The target was a universal stress protein from a Nitrospirota bacterium. The site addressed was a largely helical surface, together with the neighbouring strand residues and loops, and the binder was a 122-residue nanobody. Every structure and binding outcome described here came from computation rather than measurement.

Target sequence: MKVLCCVDETKGSLKVVDILGKIFKDHPPEKLYLLYVEKIEGPSVMDDLLLSESEMKTLKESLEGTEHKEVLDRKANKVIAFFQDKFKEKGLSETEPVIKMGHPAEEILRASEELSVDLIVMGSRGSRTHGLFIGSVSREVVNQAKVSVLVAR

Starting nanobody sequence: DVQLVESGGGSVQAGGSLRLSCAASGRTYSIASMAWFRQAPGKEREFVVAIKLNDGSTSYADSVKGRFTISVDNAKDTVYLQMNSLKPEDTAVYYCAALALNESRSTLYLYWGLGTQVTVSS

In silico complex, binder last:
């Protein structure tokens, strides 16, 4: 079983470690990918100006070699390393980092197809959205994924 | 938040020139790059040019290469688009865009201006 585990800086990502540690105790998955998405947020008020795939690619290229990209990459690597250590504590020591940039739901769905995963795993909320059962990213992924999705609570 | 204000649009005859500007304000965030896009009536929005603010390196769409030049003010929060040898197919609304990093949230924000009209008549 190939698993795409989506992580970020929120407490919901810690719950993912707990549940996967229980599910895969003694029977590790074939692959456990740790996906971190470097977020690009927007557009805000211009919905009819939604970015095409080629426009998003051009904007990502405009970040290459900038100190801003370096700041994002350092954060991504720090978060991934933290969760690699947490998984190791649960006996899941073989994890493969994956870093993407863009809109989280879109990048999660794209990565799941590119890596041919059997299961997407994510937290129920991405931010401090008090009182919500499922955040917008997890809702979008659940609605559009072509594979099973586990939302940890 | 970053607010983007475009100016310099207008009407010119083919072969003419215009200079657009885009000023960024409300600079709580560090701007990594700025770009111009354009949209003609009935067409999809297309990329025109981008500039990295850290080193001034640029990328141009093939359709404008050699005719358009992007530049940055010394303050690096205002970009200019010099449009020379204008053609009727350059007629569009030109939008400024900026990618800005909020370090505390580790998030890139994409900001858009409201656009400025460029009309090139035959």
């Amino acid at each position: 079983m190939k698993v795409l585990c989506c992580v970020d800086e929120t407490k919901g990502s810690l719950k993912v470690v707990d549940i996967l540690g229980k599910i895969f105790k003694d029977h590790p998955p074939e692959k456990l990918y740790l996906l971190y998405v470097e977020k690009i947020e927007g557009p805000s008020v211009m919905d009819d100006l939604l970015l095409s795939e080629s426009e998003m690619k051009t904007l990502k290229e405009s970040l290459e070699g900038t100190e801003h990209k370096e700041v994002l990459d350092r954060k991504a690597n720090k978060v991934i390393a933290f969760f690699q250590d947490k998984f190791k504590e649960k006996g899941l020591s073989e994890t493969e980092p994956v870093i993407k940039m863009g809109h989280p739901a879109e990048e999660i769905l794209r990565a799941s197809e590119e890596l041919s995963v059997d299961l997407i795993v994510m937290g129920s909320r991405g931010s401090r959205t008090h009182g919500l059962f499922i955040g917008s990213v997890s809702r979008e992924v659940v609605n559009q994924a072509k594979v099973s999705v586990l939302v940890a609570r | 938040d970053v607010q983007l204000v475009e100016s310099g649009g207008g009407s010119v005859q083919a072969g003419g020139s215009l200079r657009l500007s885009c000023a960024a304000s409300g600079r709580t965030y560090s701007i990594a790059s700025m770009a111009w896009f354009r949209q003609a009536p009935g067409k999809e929005r297309e990329f025109v040019v981008a500039i990295k603010l850290n080193d001034g390196s640029t990328s141009y769409a093939d359709s404008v290469k050699g005719r358009f030049t992007i530049s940055v003010d010394n303050a690096k929060d205002t970009v200019y688009l010099q449009m020379n040898s204008l053609k009727p197919e350059d007629t569009a609304v030109y939008y400024c865009a900026a990618l800005a990093l909020n370090e505390s949230r580790s998030t890139l924000y994409l900001y858009w201006g409201l656009g400025t009209q460029v009309t090139v008549s035959s």

Residues are numbered sequentially along each chain, without an antibody numbering scheme. In the starting model, the nanobody's CDR1 and CDR2 lay against target residues S62 to H68, while its framework met target E55, T58 and L59. CDR3 covered a hydrophobic patch that included target L59, L63, V71 and L72, and formed backbone hydrogen bonds with the strand running from target K39 to E41. Each mutant was made from, and compared with, the best design available at the time, termed the reference.

## A32D

A32, in the binder's CDR1, rested against target H68. Its replacement by aspartate was strongly disfavored by the calculation, and the mutant could not be placed on the target with confidence. A carboxylate may have been too costly to desolvate in the space occupied by a methyl group.

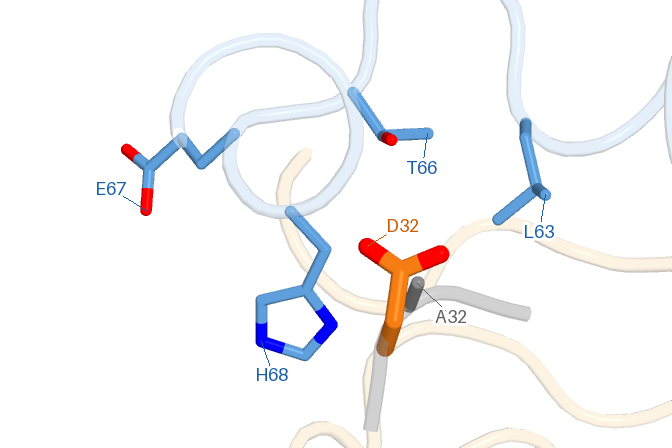
The A32D edit near target L63, T66, E67 and H68, with the old side chain in gray, the new one in orange and target residues in blue. Dashes in these pictures mark polar contacts in a single prediction; the text follows the consensus of the predictions, so the two can differ.

## L99T/L101R

These edits replaced two CDR3 leucines, L99 lying against target L59 and L63, and L101 against target H68, V71 and L72. Predicted binding was much weaker, and no reliable binding mode emerged. Polar and charged groups were probably poor partners for this mostly aliphatic surface, although the effects of the two edits could not be separated.

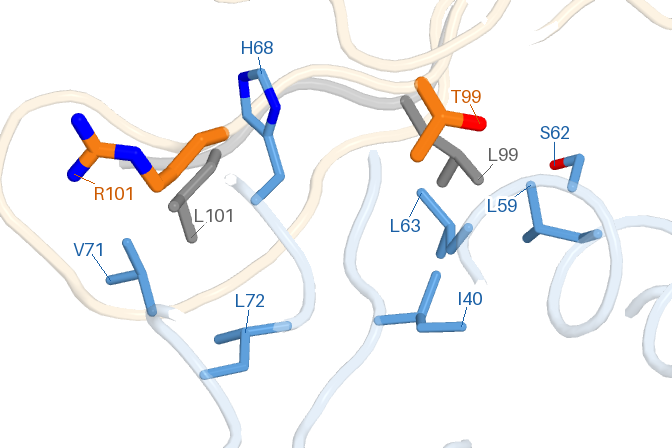
L99T/L101R among target I40, L59, L63, H68, V71 and L72.

## S30D/N54P

In CDR1, S30 formed a hydrogen bond with target H68. In CDR2, N54 touched target T66 and hydrogen-bonded to the backbone of target G65. The double edit left predicted binding essentially unchanged. D30 retained the bond to H68 and lay against that residue, while P54 exchanged the asparagine's contacts for one with H68. Either the lost interactions contributed little or the new ones compensated for them.

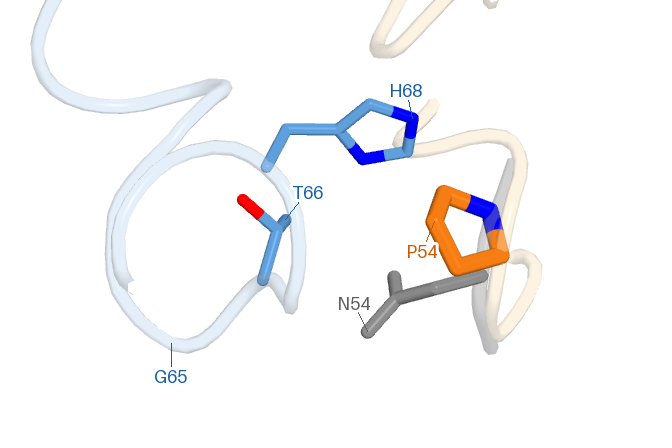
The N54P edit beside target G65, T66 and H68.

## S33G

The side chain of CDR1 residue S33 both touched and hydrogen-bonded to target S62. Removing it was predicted to destabilize the complex severely, and the modelled orientation became uncertain. Glycine would be expected to leave a gap against the helix and might also loosen CDR1.

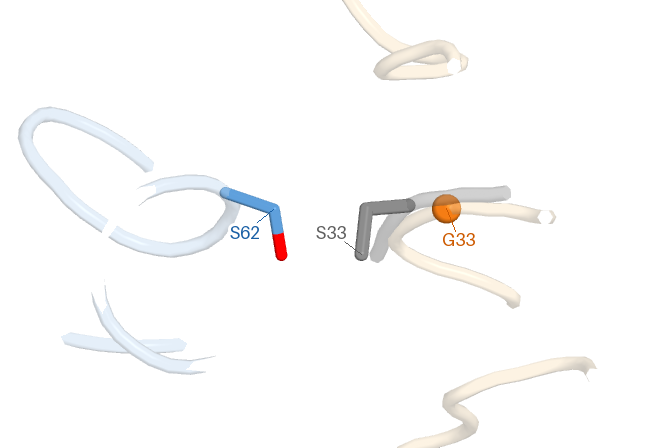
The S33G edit opposite target S62.

## S30R

This edit placed arginine at binder position 30, where serine had hydrogen-bonded to target H68. The mutant was predicted to bind worse. R30 formed a salt bridge with target E67, but the bond to H68 disappeared, as did the contact of binder N54 with target T66. A flexible, probably exposed ion pair seemed a poor exchange for the short link to H68 that both serine and aspartate had made.

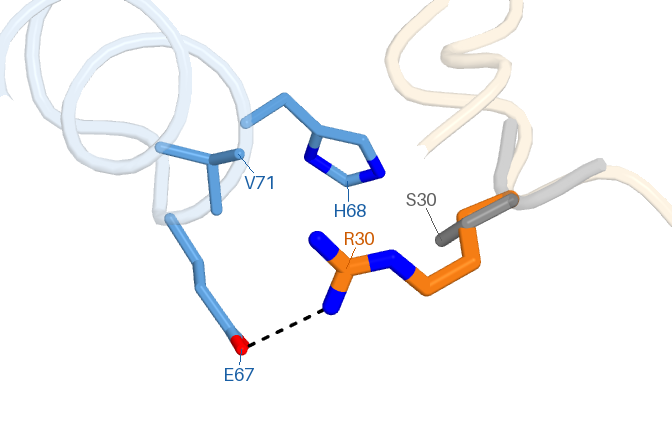
The S30R edit with target E67, H68 and V71.

## T107M/L108Y

In CDR3, T107 lay against target K39 and E41. L108 formed backbone hydrogen bonds with the same residues and directed its side chain toward target I40, L63, L72 and M101. Together, the edits were predicted to impair binding, and the resulting arrangement was too uncertain to yield contacts. Tyrosine may have been too bulky or polar for the leucine's pocket, but a contribution from methionine could not be excluded.

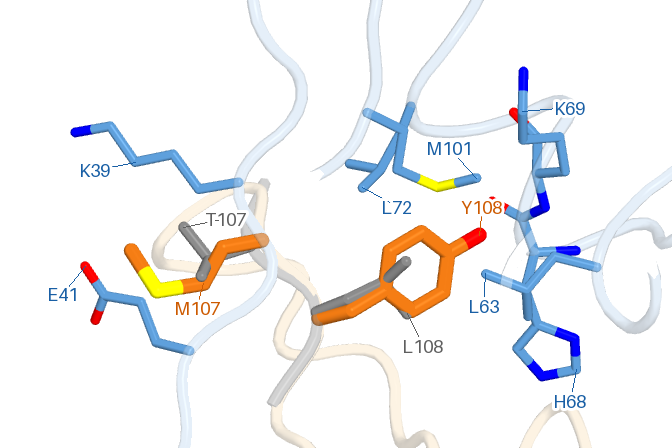
T107M/L108Y near target K39, E41, L63, L72 and M101.

## L110I

CDR3 residue L110 contacted target L51 and L59 and shared a backbone hydrogen bond with target E41. The calculation showed no clear preference between leucine and isoleucine, so the reference was retained. I110 preserved these interactions and also reached target I40, suggesting that the position tolerated some variation in aliphatic shape.

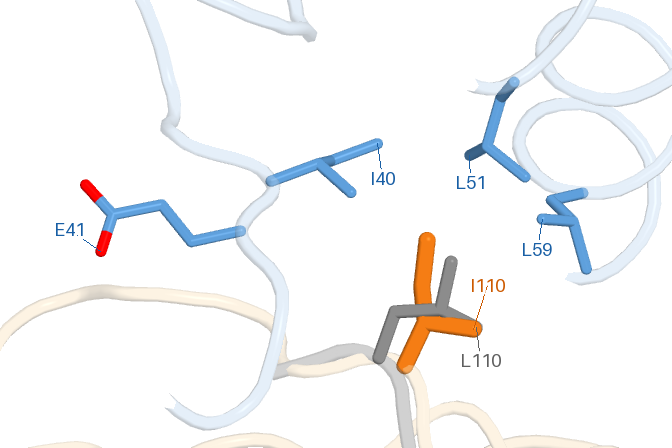
The L110I edit among target I40, E41, L51 and L59.

## S33R

Here arginine replaced the CDR1 serine that touched and hydrogen-bonded to target S62. The mutant was predicted to bind far worse and adopted no dependable position on the target. A long, charged side chain probably could not be accommodated so close to the helix. Taken with S33G, this suggested that position 33 needed a side chain, but a compact one.

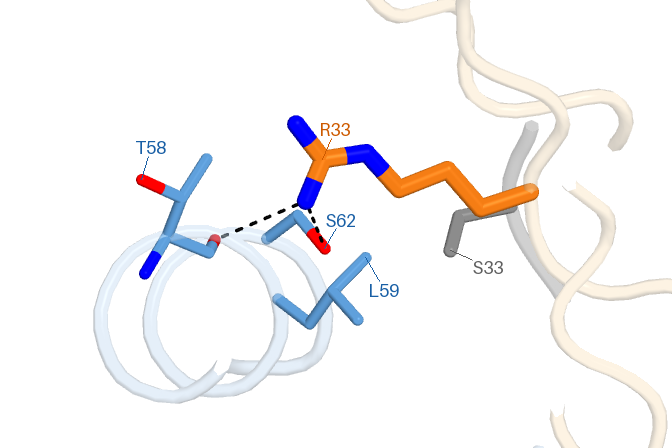
The S33R edit facing target T58, L59 and S62.

## K52Y

K52, in CDR2, lay along target S62 and T66 and donated a hydrogen bond to the backbone of target E64. With tyrosine in its place, predicted binding was weaker. The ring contacted target S62 and L63, but the links to E64 and T66 were gone. In CDR3, binder T107 lost contact with target K39 and E41, while binder R105 gained a hydrogen bond involving the backbone with target K75. The rigid ring may therefore have shifted the nanobody as well as removing a useful polar interaction.

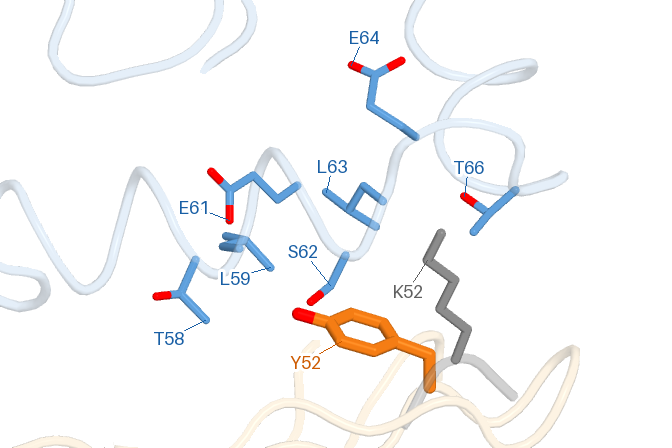
The K52Y edit beside target S62, L63, E64 and T66.

## S33V/L110V

Valine was introduced both at S33, the CDR1 partner of target S62, and at L110, which touched target L51 and L59 and was backbone-bonded to target E41. This mutant was favored by the calculation and became the reference. V33 remained against S62 without a hydrogen bond. V110 kept the backbone bond to E41, and its side chain now met target L49.

The hydroxyl at position 33 was thus dispensable in this combination, and a compact nonpolar group may have filled the space better. Neither valine was tested alone, however, so the gain belonged to the pair.

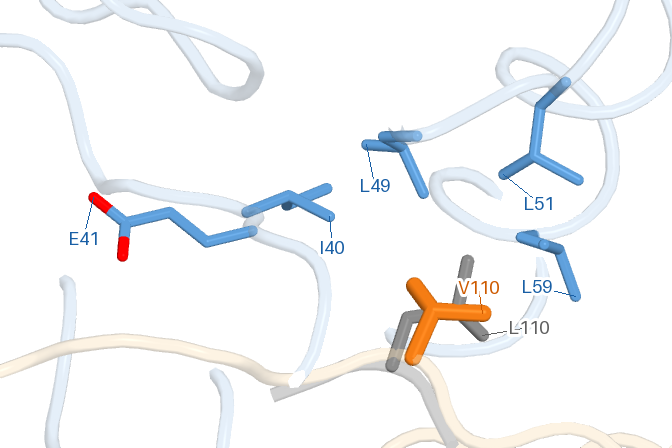
The L110V edit with target I40, E41, L49, L51 and L59.

## L99K/T107S

Both edits fell in CDR3, where L99 contacted target L59 and L63 and T107 contacted target K39 and E41. They were predicted to destabilize the complex greatly, and no trustworthy pose was obtained. Lysine would bring a charge to a hydrophobic surface, while serine would offer less packing than threonine. Either could have contributed.

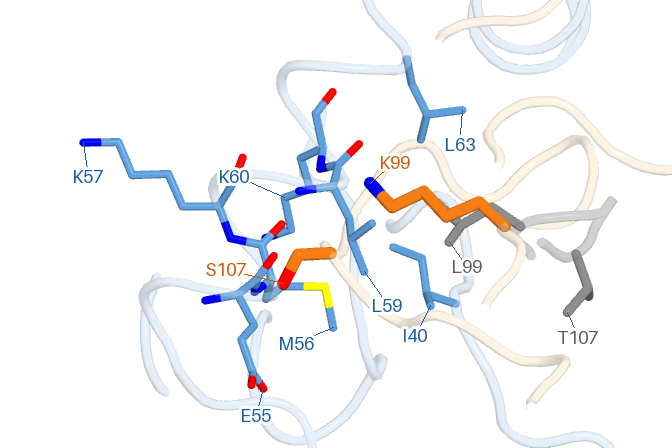
L99K/T107S, laid onto the earlier design's pose, near target I40, E55, L59 and L63.

## S106Y

S106, in CDR3, made only glancing contact with target E9, Y36, K39, L72 and K75. Tyrosine at this position was predicted to improve binding, and the edit was carried forward. Y106 lay against target V71 and K75, although binder E103 lost its contact with V71. The ring probably covered the valine and the aliphatic part of the lysine, using surface that serine had been too short to bury.

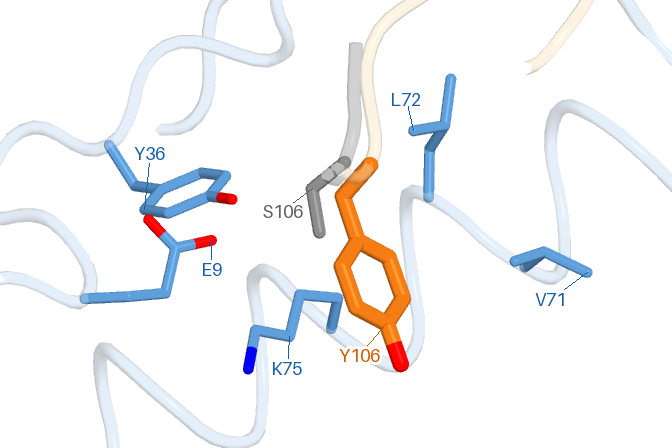
The S106Y edit near target E9, Y36, V71, L72 and K75.

## Y109G

In the reference, CDR3 residue Y109 extended across target E41, G42 and P43. The calculation disfavored its replacement by glycine. G109 scarcely reached E41, and two contacts gained elsewhere did not make up the deficit: a salt bridge from binder R105 to target E41, and packing of binder W112 against target L49. The ring had probably provided a useful flat cover for the glycine–proline segment, and glycine may also have made CDR3 more flexible.

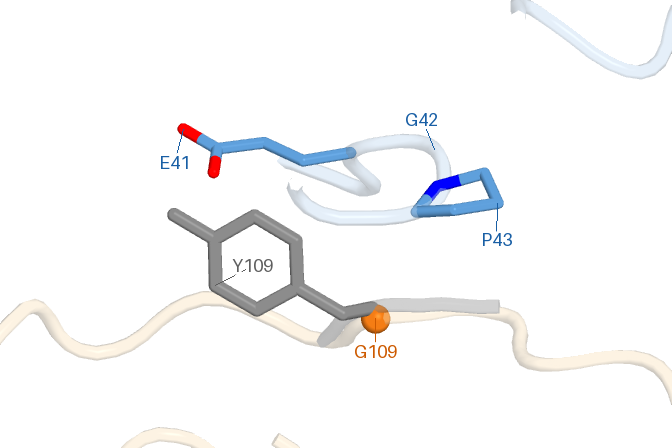
The Y109G edit beside target E41, G42 and P43.

## L99K

Lysine was next introduced alone at CDR3 position 99, where the reference leucine touched target L63. Predicted binding was far weaker, with no well-defined placement of the nanobody. This edit was therefore sufficient for a loss like that seen with L99K/T107S, leaving the effect of T107S unresolved. All the mutants at position 99 were consistent with a need for a nonpolar side chain against the target helix.

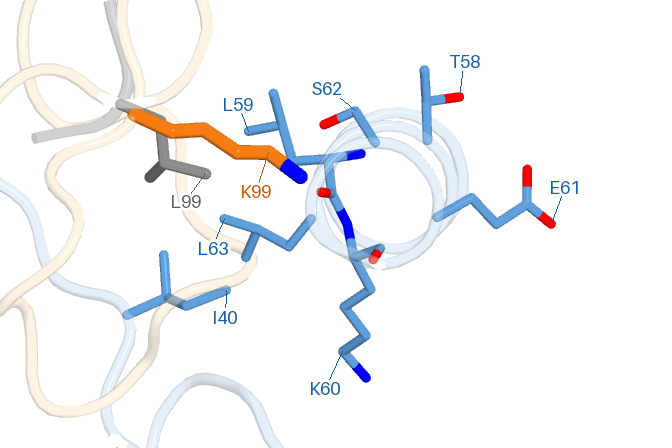
L99K, laid onto the earlier design's pose, near target I40, L59, S62 and L63.

## A32K/L108F

A32 in CDR1 touched target H68, while L108 in CDR3 sat among target I40, L63 and L72 and was backbone-bonded to target K39 and E41. The combination was predicted to impair binding. K32 still met H68, and F108 kept the leucine's interactions while adding target H68 and M101. However, binder S30 lost its hydrogen bond to H68, and binder L101 lost contact with target V71 and L72.

The larger side chains may have displaced their neighbours. Both mutants with an aromatic residue at position 108 were disfavored, but each carried a second edit, so crowding of this pocket remained an inference.

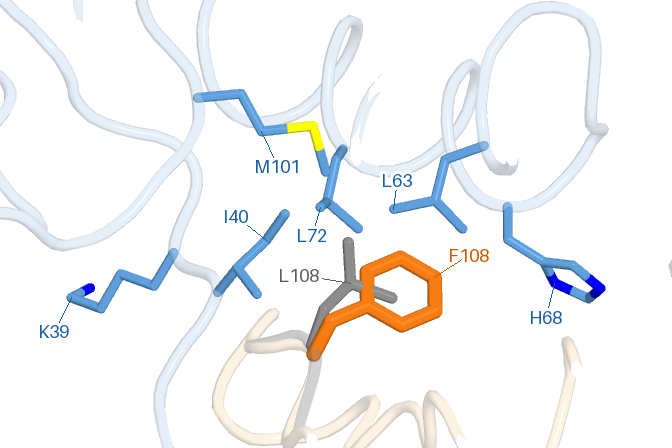
The L108F edit among target K39, I40, L63, H68, L72 and M101.

## T107I

T107, in CDR3, rested against target K39 and E41. With isoleucine, predicted binding was stronger, and the mutant became the reference. I107 had the same partners, so the contacts alone did not explain the gain. Isoleucine retains the β-branching that suits an extended backbone, and it may have covered the aliphatic portions of these charged side chains more fully. Methionine and serine, both unbranched, had appeared only alongside other edits.

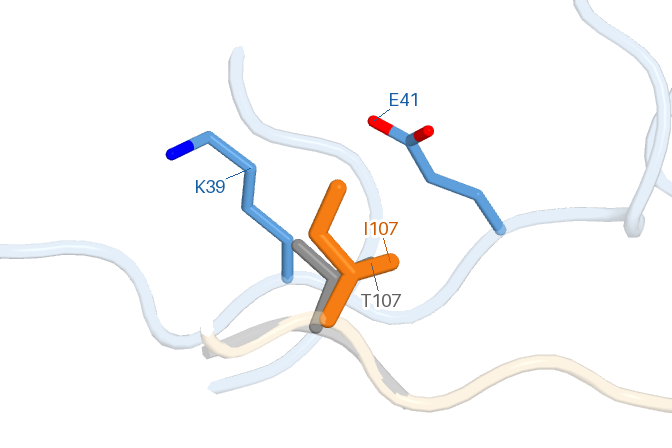
The T107I edit against target K39 and E41.

## The final design and the preferences of the site

The best design carried S33V/S106Y/T107I/L110V. It was predicted to bind far better than the starting nanobody, and its interface was modelled with confidence.

Final nanobody sequence: DVQLVESGGGSVQAGGSLRLSCAASGRTYSIAVMAWFRQAPGKEREFVVAIKLNDGSTSYADSVKGRFTISVDNAKDTVYLQMNSLKPEDTAVYYCAALALNESRYILYVYWGLGTQVTVSS

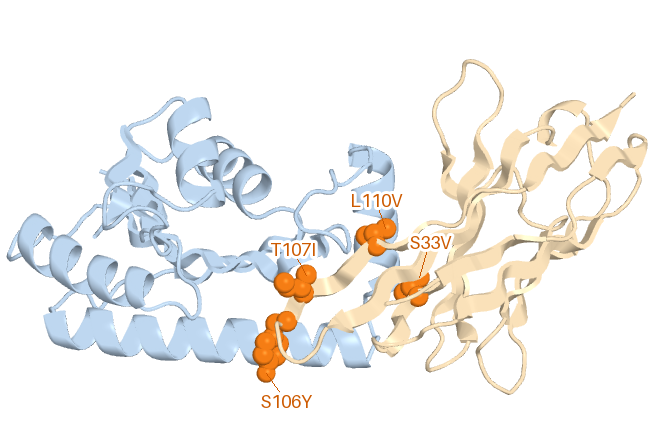
The final complex, with the target in pale blue, the binder in pale orange and the side chains that differ from the start as orange spheres.

The predictions favored a hydrophobic CDR3 joined by backbone hydrogen bonds, from binder positions 108 and 110, to target K39 and E41. Binder L99, L101 and L108 covered the patch formed by target I40, L59, L63, V71 and L72, with the clearest evidence for leucine at position 99. Around this core, the calculation favored tyrosine at 106 against target V71, L72 and K75, isoleucine at 107, and tyrosine at 109 over target G42 and P43. Position 110 accepted several aliphatic side chains.

Outside CDR3, the predictions favored compact residues: alanine at 32, serine or valine at 33, and a short hydrogen-bonding side chain at 30 for target H68. Lysine at 52 was preferred to tyrosine and reached the backbone of target E64. The framework contacts of binder F37, R45 and F47 with target E55, T58 and L59 persisted but were never varied. The predictions argued against charge at binder positions 32, 33 and 99, arginine at 30, glycine at 33 or 109 and, more tentatively, arginine at 101 or an aromatic ring at 108.